User: The target is Ferredoxin II.

Target sequence: MPTSLPTLVERLDRLLPQTQCGQCGFDGCRPYAQAMAEGKATIDHCPPGGDAGARALAQVLQVPARPYDRSRGTHLPPQVAWIVEADCIGCTKCIQACPVDAIVGGAKHMHTVIAPLCTGCELCVPACPVDCIELRVVG

Starting minibinder sequence: SNKMSAKELVRVMRRIMRQLSRFSMRAIRQGNKEVLKKAINVMDRHLNDFSKQIEAQHDKKAIREMKRFLREELKEVKMFKKALNQ

A model of the two together, with the target as the first chain:
């Protein structure tokens, strides 16, 4: 039941965790929301959203709830990336990997995660050649 | 650590501060004080590190340029801190 604002796609996209991680098989959260609105994808493709996220999507689409598809990944407690600045070599690969632009830094200079912007998607961790990025649970 | 020229360091720091300024301006528009507060803390930490690198410089012209840059960026951080307290 679309309204003039927000659209069905916008309602679905707002419920997604905005990790932009691609685990759902789409090129970002908005494309997945679009596919759900068009009936081309089910509500269970998003591991970062967990079973609670799948239930919320099911409620908006008025379909039966089901657990998220664990074959696509594992839902983890809320977490943020943290860079051990002393070990950082300034290669910028973590900046390039971050889909939400939560990392600041420059060539040959220390890098820092802006924690409130970080979605916990973990894409920066394998990008780091010196393994100086840790994941820390929020709370 | 790698030895960057004063010009290279100023260029990198300017890019970092512009990125943090964009985050801060967006946080202000969205009323997101948590993001604004964190961005300010990151600005302070990076500028403090930059200030220590000025102390390691020996070229008087480079020191003057770096101090001018630092002074300008501290004014911007002050502006964001004022906005945070509103």
């Amino acid at each position: 039941m679309p309204t003039s604002l927000p659209t069905l796609v916008e309602r679905l996209d707002r419920l997604l965790p905005q990790t932009q991680c691609g685990q759902c098989g789409f090129d970002g959260c908005r494309p997945y929301a679009q596919a759900m609105a068009e009936g081309k994808a089910t509500i269970d493709h998003c591991p970062p959203g967990g079973d609670a996220g799948a239930r919320a999507l099911a409620q908006v689409l008025q379909v039966p709830a089901r657990p998220y598809d664990r074959s696509r990944g594992t839902h983890l407690p809320p977490q943020v990336a943290w860079i051990v600045e002393a070990d950082c070599i300034g290669c910028t690969k973590c900046i390039q990997a971050c889909p939400v632009d939560a990392i600041v830094g420059g060539a040959k200079h220390m890098h820092t995660v802006i924690a409130p912007l970080c979605t916990g998607c973990e894409l920066c961790v394998p990008a780091c050649p010196v393994d100086c990025i840790e994941l820390r649970v929020v709370g | 650590s790698n030895k960057m020229s004063a010009k290279e360091l100023v260029r990198v720091m300017r890019r970092i501060m512009r990125q943090l300024s964009r985050f801060s301006m967006r946080a202000i528009r969205q009323g997101n004080k948590e993001v604004l507060k964190k961005a300010i803390n990151v600005m302070d930490r990076h500028l403090n590190d930059f200030s220590k690198q000025i102390e390691a410089q020996h070229d008087k012209k480079a020191i003057r340029e770096m101090k001018r840059f630092l002074r300008e960026e501290l004014k911007e951080v002050k502006m964001f801190k004022k906005a945070l307290n509103q």

Advisor: All the structures and binding outcomes discussed here are computed predictions, not measurements.

User: The first step is Q53R, in the binder's second helix. How does it fare?

Advisor: Q53R is favored by the calculation. The starting design has no reliable placement on the target, whereas R53 hydrogen-bonds to the backbone of target K108 and rests against target H109. Arginine's long reach and hydrogen-bond donors probably help anchor the helix. This variant becomes the parent sequence, the best so far and the basis for the next comparison.

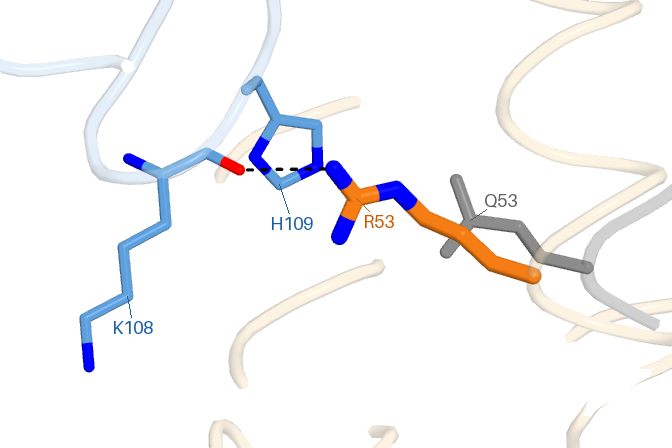
Q53R beside target K108 and H109, with the old side chain in gray, the new one in orange and target residues in blue. Only one of the repeated predictions is pictured each time, with dashes for its possible hydrogen bonds; a bond that most other predictions lack is treated as absent in the text.

User: What about Q19K, in the binder's first helix?

Advisor: The calculation favors Q19K, and it is carried forward. Q19 hydrogen-bonds to the backbone of target I103 and touches target V104. K19 keeps these interactions and adds a salt bridge, a backbone hydrogen bond and packing with target D101. Pairing opposite charges seems to outweigh a lost contact between binder V42 and target I114.

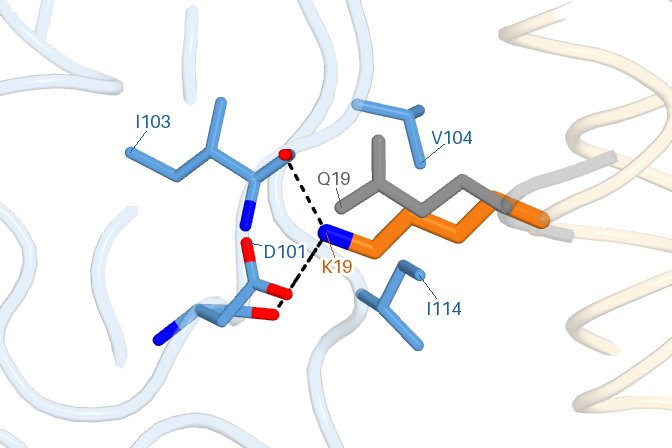
Q19K with target D101, I103, V104 and I114.

User: What does M13E do?

Advisor: M13E is strongly disfavored, so the parent sequence keeps methionine. M13, in the first helix, lies against target H109, but with glutamate the binder cannot be placed with confidence. A flexible, nonpolar side chain may suit this spot because a charged group is costly to shield from water.

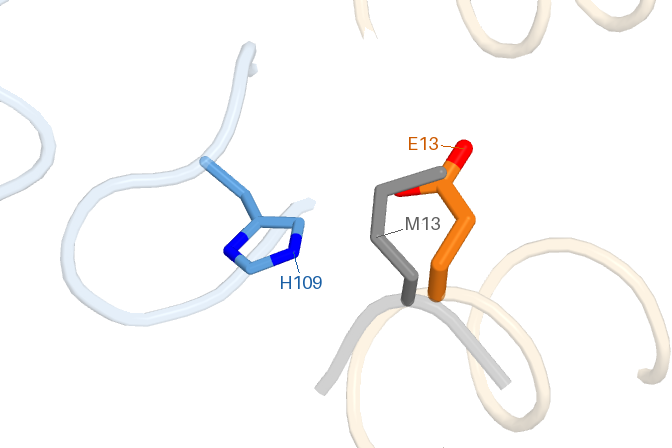
M13E next to target H109.

User: And H46L, in the second helix?

Advisor: The calculation strongly disfavors H46L. Binder H46 packs against target M110 and hydrogen-bonds to target T112, while the leucine variant yields no dependable model of the complex. Leucine's side chain cannot form hydrogen bonds, which may be part of the cost. H46 stays.

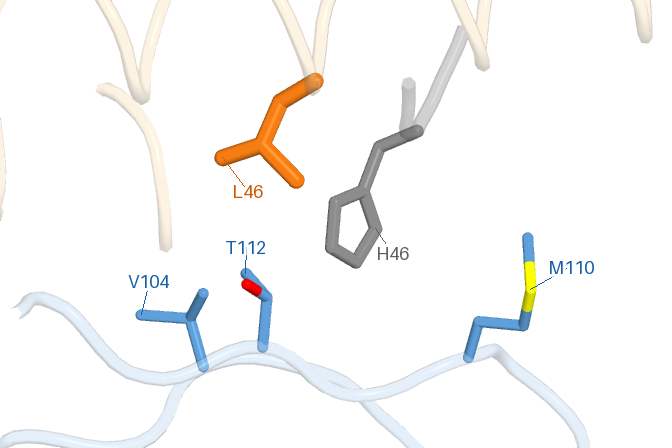
H46L among target V104, M110 and T112.

User: How does V42S compare with the parent sequence?

Advisor: V42S is heavily disfavored and is dropped. V42, a helical turn from binder H46, touches target T112. With serine, the binder's position becomes uncertain. The smaller, polar side chain presumably cannot replace valine's nonpolar packing surface.

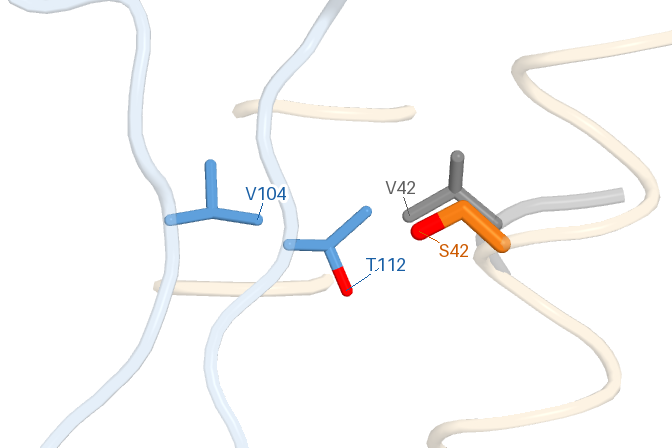
V42S near target V104 and T112.

User: What happens with R53A?

Advisor: R53A is disfavored by a wide margin, so arginine remains. Alanine's methyl group cannot reproduce the hydrogen bond to the backbone of target K108 and offers little surface to target H109. As with the original glutamine, no convincing bound arrangement emerges, which supports an anchoring role for R53.

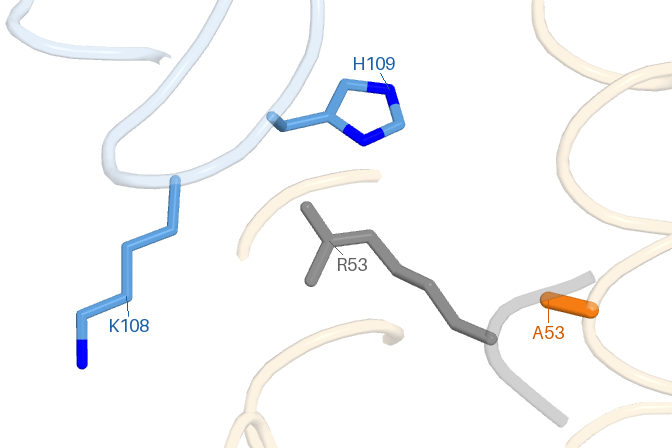
R53A with target K108 and H109.

User: The next step is L9D, in the first helix. What is the result?

Advisor: L9D is favored by the calculation and joins Q53R and Q19K in the parent sequence. Leucine only grazes target H109, whereas aspartate hydrogen-bonds to it. The likely benefit is that an underused hydrophobic side chain gives way to an acceptor for the histidine ring's NH.

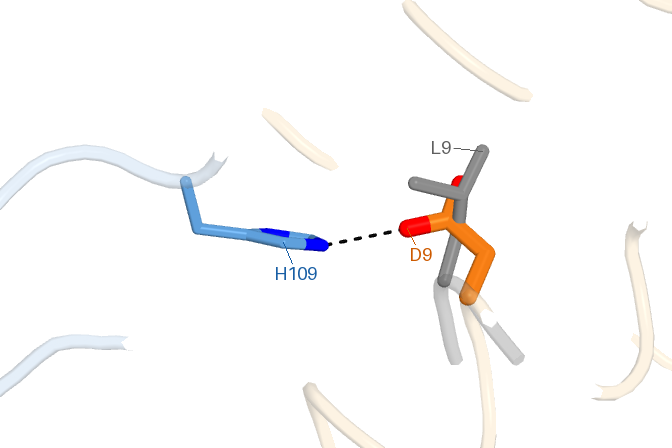
L9D beside target H109.

User: How does K19R turn out?

Advisor: The calculation favors K19R, so arginine replaces lysine in the parent sequence. Both form a salt bridge with target D101 and touch target V104. In this comparison, lysine hydrogen-bonds to the target backbone at I103 and arginine at D101, and binder K38 loses contact with target P116. Arginine's broader charged group may fit D101 better, though the contacts do not clearly explain the gain.

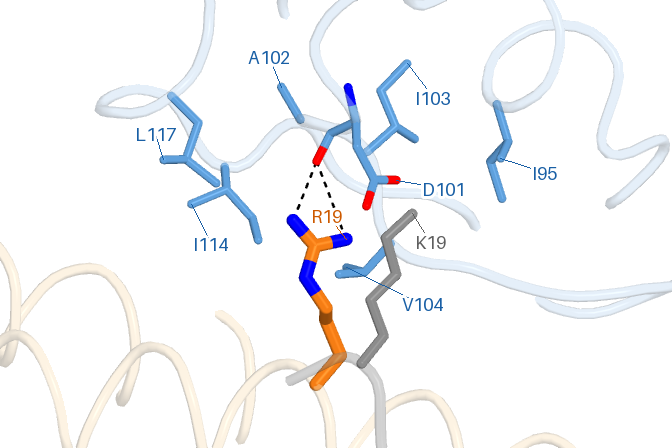
K19R with nearby target residues, including D101, I103 and V104.

User: What about F23I, farther along that helix?

Advisor: F23I is disfavored, and phenylalanine stays. F23 spans a hydrophobic patch formed by target I114, P116 and L117, of which isoleucine reaches only L117. Binder R19 also loses its salt bridge to target D101, and binder L20 its contact with target I114. New contacts, from binder I16 to target G106 and H109 and from binder V35 to target L117, apparently do not make up for the broad aromatic ring.

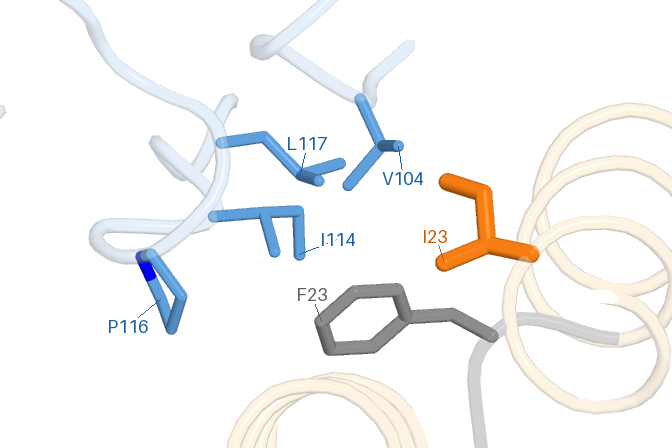
F23I with target V104, I114, P116 and L117.

User: What is the effect of R45K, in the second helix?

Advisor: R45K is disfavored by the calculation and is not kept. R45 both packs against target E85 and forms a salt bridge with it. Lysine preserves the bridge but loses the packing, while binder K38 gains contact with target P116. This suggests that arginine's shape matters along with its charge.

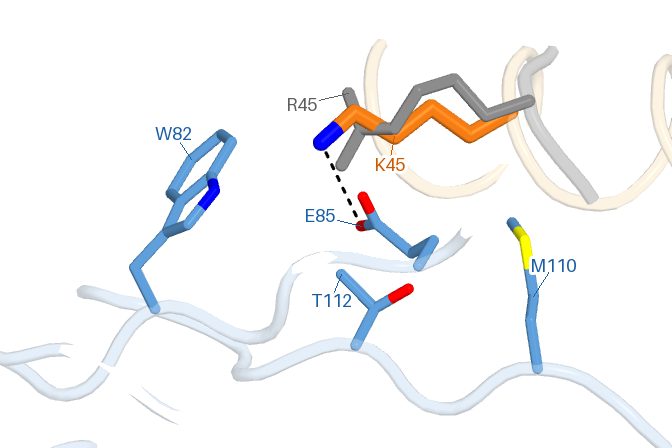
R45K with target W82, E85, M110 and T112.

User: How does H46F fare?

Advisor: The calculation strongly disfavors H46F, leaving the parent sequence unchanged. Phenylalanine touches target V104, G105, M110 and T112, but lacks histidine's hydrogen bond to T112. Elsewhere, binder R19 gains a hydrogen bond to the backbone of target I103, and binder K38 meets target P116. Wider contact seems a poor trade for a well-placed polar interaction.

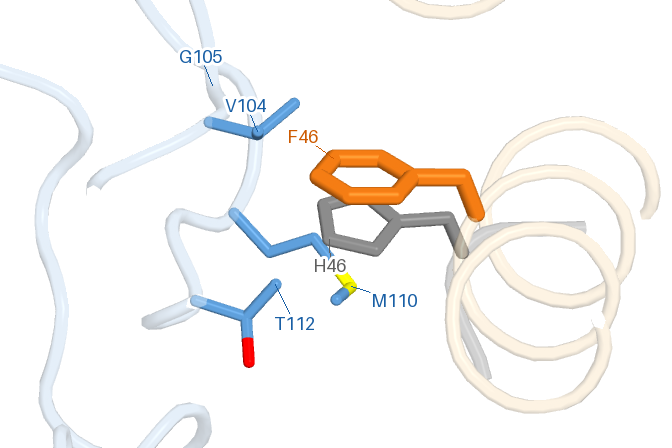
H46F among target V104, G105, M110 and T112.

User: And H46T?

Advisor: H46T is also strongly disfavored and is set aside. The prediction no longer settles on a bound position. Threonine can form hydrogen bonds, but it is probably too short to match histidine's bond to target T112 and packing against target M110.

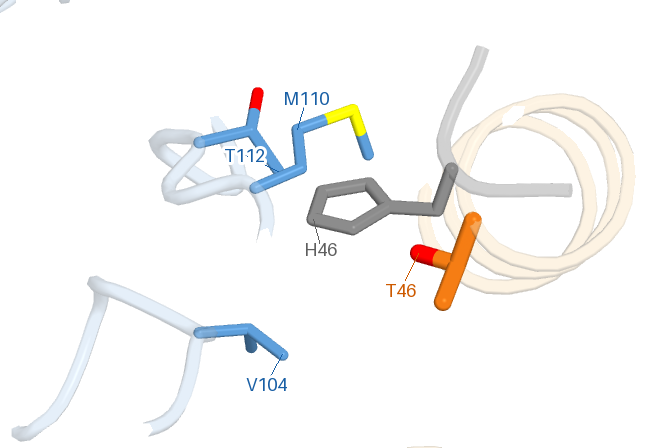
H46T near target V104, M110 and T112.

User: What does the substitution R45Q do?

Advisor: R45Q is heavily disfavored, so R45 is retained. Glutamine touches target M110 instead of pairing with target E85. Binder R19 also loses its salt bridge to target D101 and its packing against target V104, although binder H46 gains packing with target V104 and T112, and binder K38 with target P116. Since lysine costs less, positive charge facing E85 appears important.

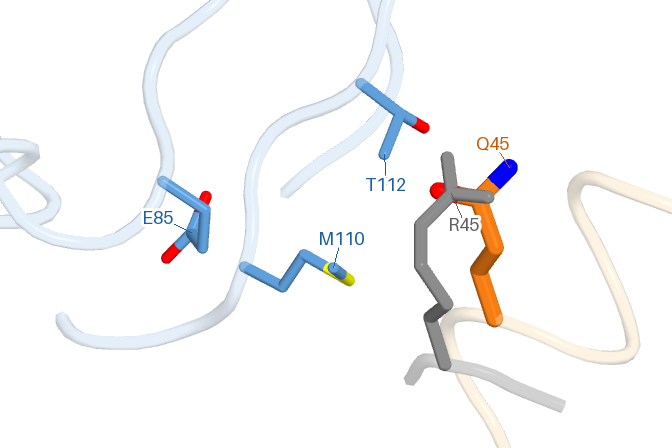
R45Q with target E85, M110 and T112.

User: Back in the first helix, what about I16T?

Advisor: The calculation disfavors I16T by a large margin, and isoleucine stays. I16 covers target V104 and G105, while threonine reaches only V104. Binder L20 also loses contact with V104, though binder R19 gains a hydrogen bond to the backbone of target I103. A smaller, more polar side chain likely covers this target strand less well.

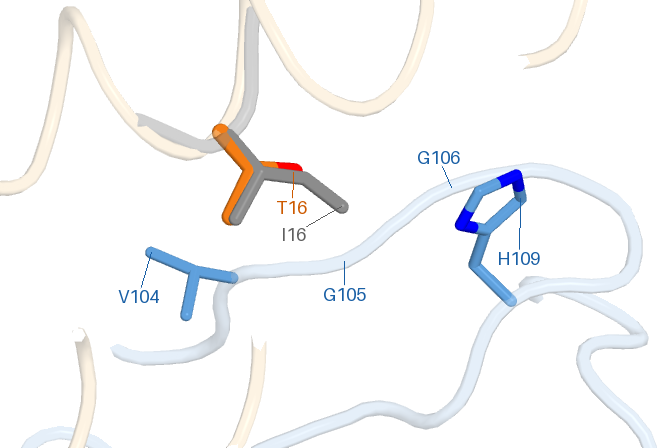
I16T beside target V104, G105, G106 and H109.

User: How does R53S compare?

Advisor: R53S is strongly disfavored and is not carried forward. Serine makes no lasting contact with the target, where arginine engages K108 and H109. Binder M4, R19 and L20 lose packing with target A107, V104 and I114, respectively. Binder I16 picks up target G106 and H109, and R19 bonds to the backbone of target I103, but these gains seem unable to replace arginine's reach.

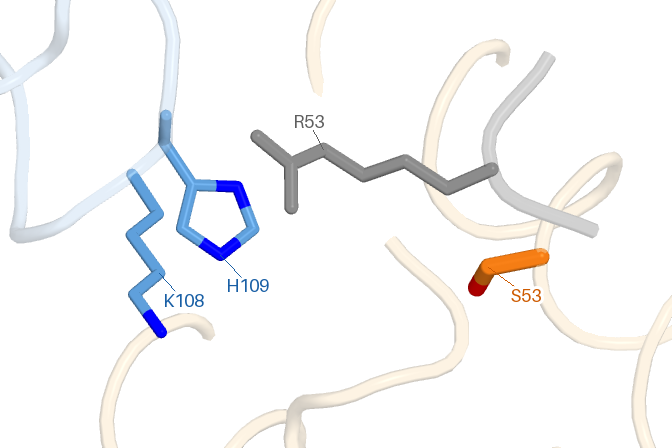
R53S with target K108 and H109.

User: What happens with H46W?

Advisor: H46W is strongly disfavored by the calculation, so histidine remains. With tryptophan there is no trustworthy placement of the binder. Its ring has an NH donor, but may be too bulky or wrongly oriented to take over histidine's contacts with target M110 and T112.

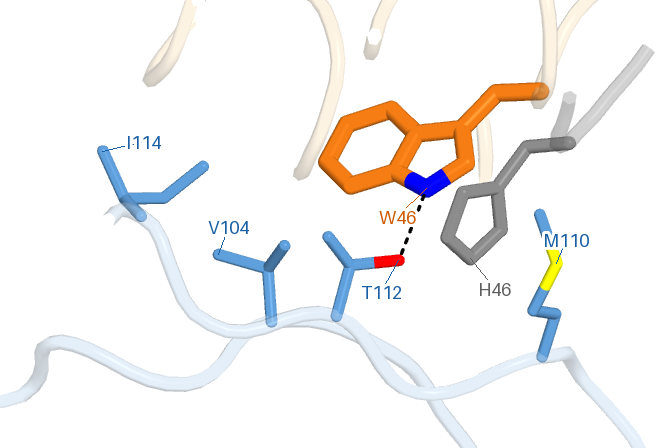
H46W among target V104, M110, T112 and I114.

User: Which design ranks best overall?

Advisor: The variant carrying L9D, Q19R and Q53R. The calculation strongly favors it over the starting design, and its interface is predicted with confidence.

Its sequence is: SNKMSAKEDVRVMRRIMRRLSRFSMRAIRQGNKEVLKKAINVMDRHLNDFSKRIEAQHDKKAIREMKRFLREELKEVKMFKKALNQ

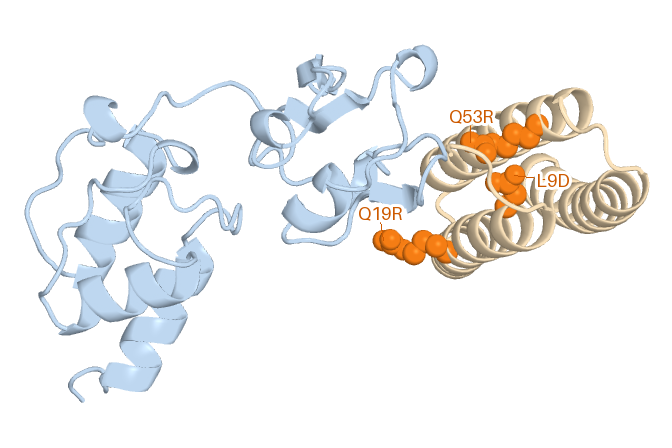
The whole final complex, with the target in pale blue, the binder in pale orange and the side chains that differ from the start as orange spheres.

User: What does this target want from a binder?

Advisor: The predictions favor a pair of helices that combine nonpolar packing with well-placed polar groups. On the binder's first helix, they prefer hydrophobic I16 over target V104 and G105, aromatic F23 across target I114, P116 and L117, and R19 paired with target D101. Target H109 is best served by nonpolar M13 alongside a hydrogen-bond acceptor, D9.

On the second helix, they favor nonpolar V42 against target T112, R45 paired with target E85, and the long R53 reaching target H109 and the backbone of K108. At binder position 46, histidine, which packs against target M110 and hydrogen-bonds to T112, far outranks leucine, phenylalanine, threonine and tryptophan.

The predictions argue against shortening binder R53, replacing H46, or giving up the ring of F23 or the charge and shape of R45. They also disfavor polar or charged replacements like those tried at M13, I16 and V42. Added contacts alone are a poor guide, since several disfavored variants gain some while losing a specific hydrogen bond or salt bridge.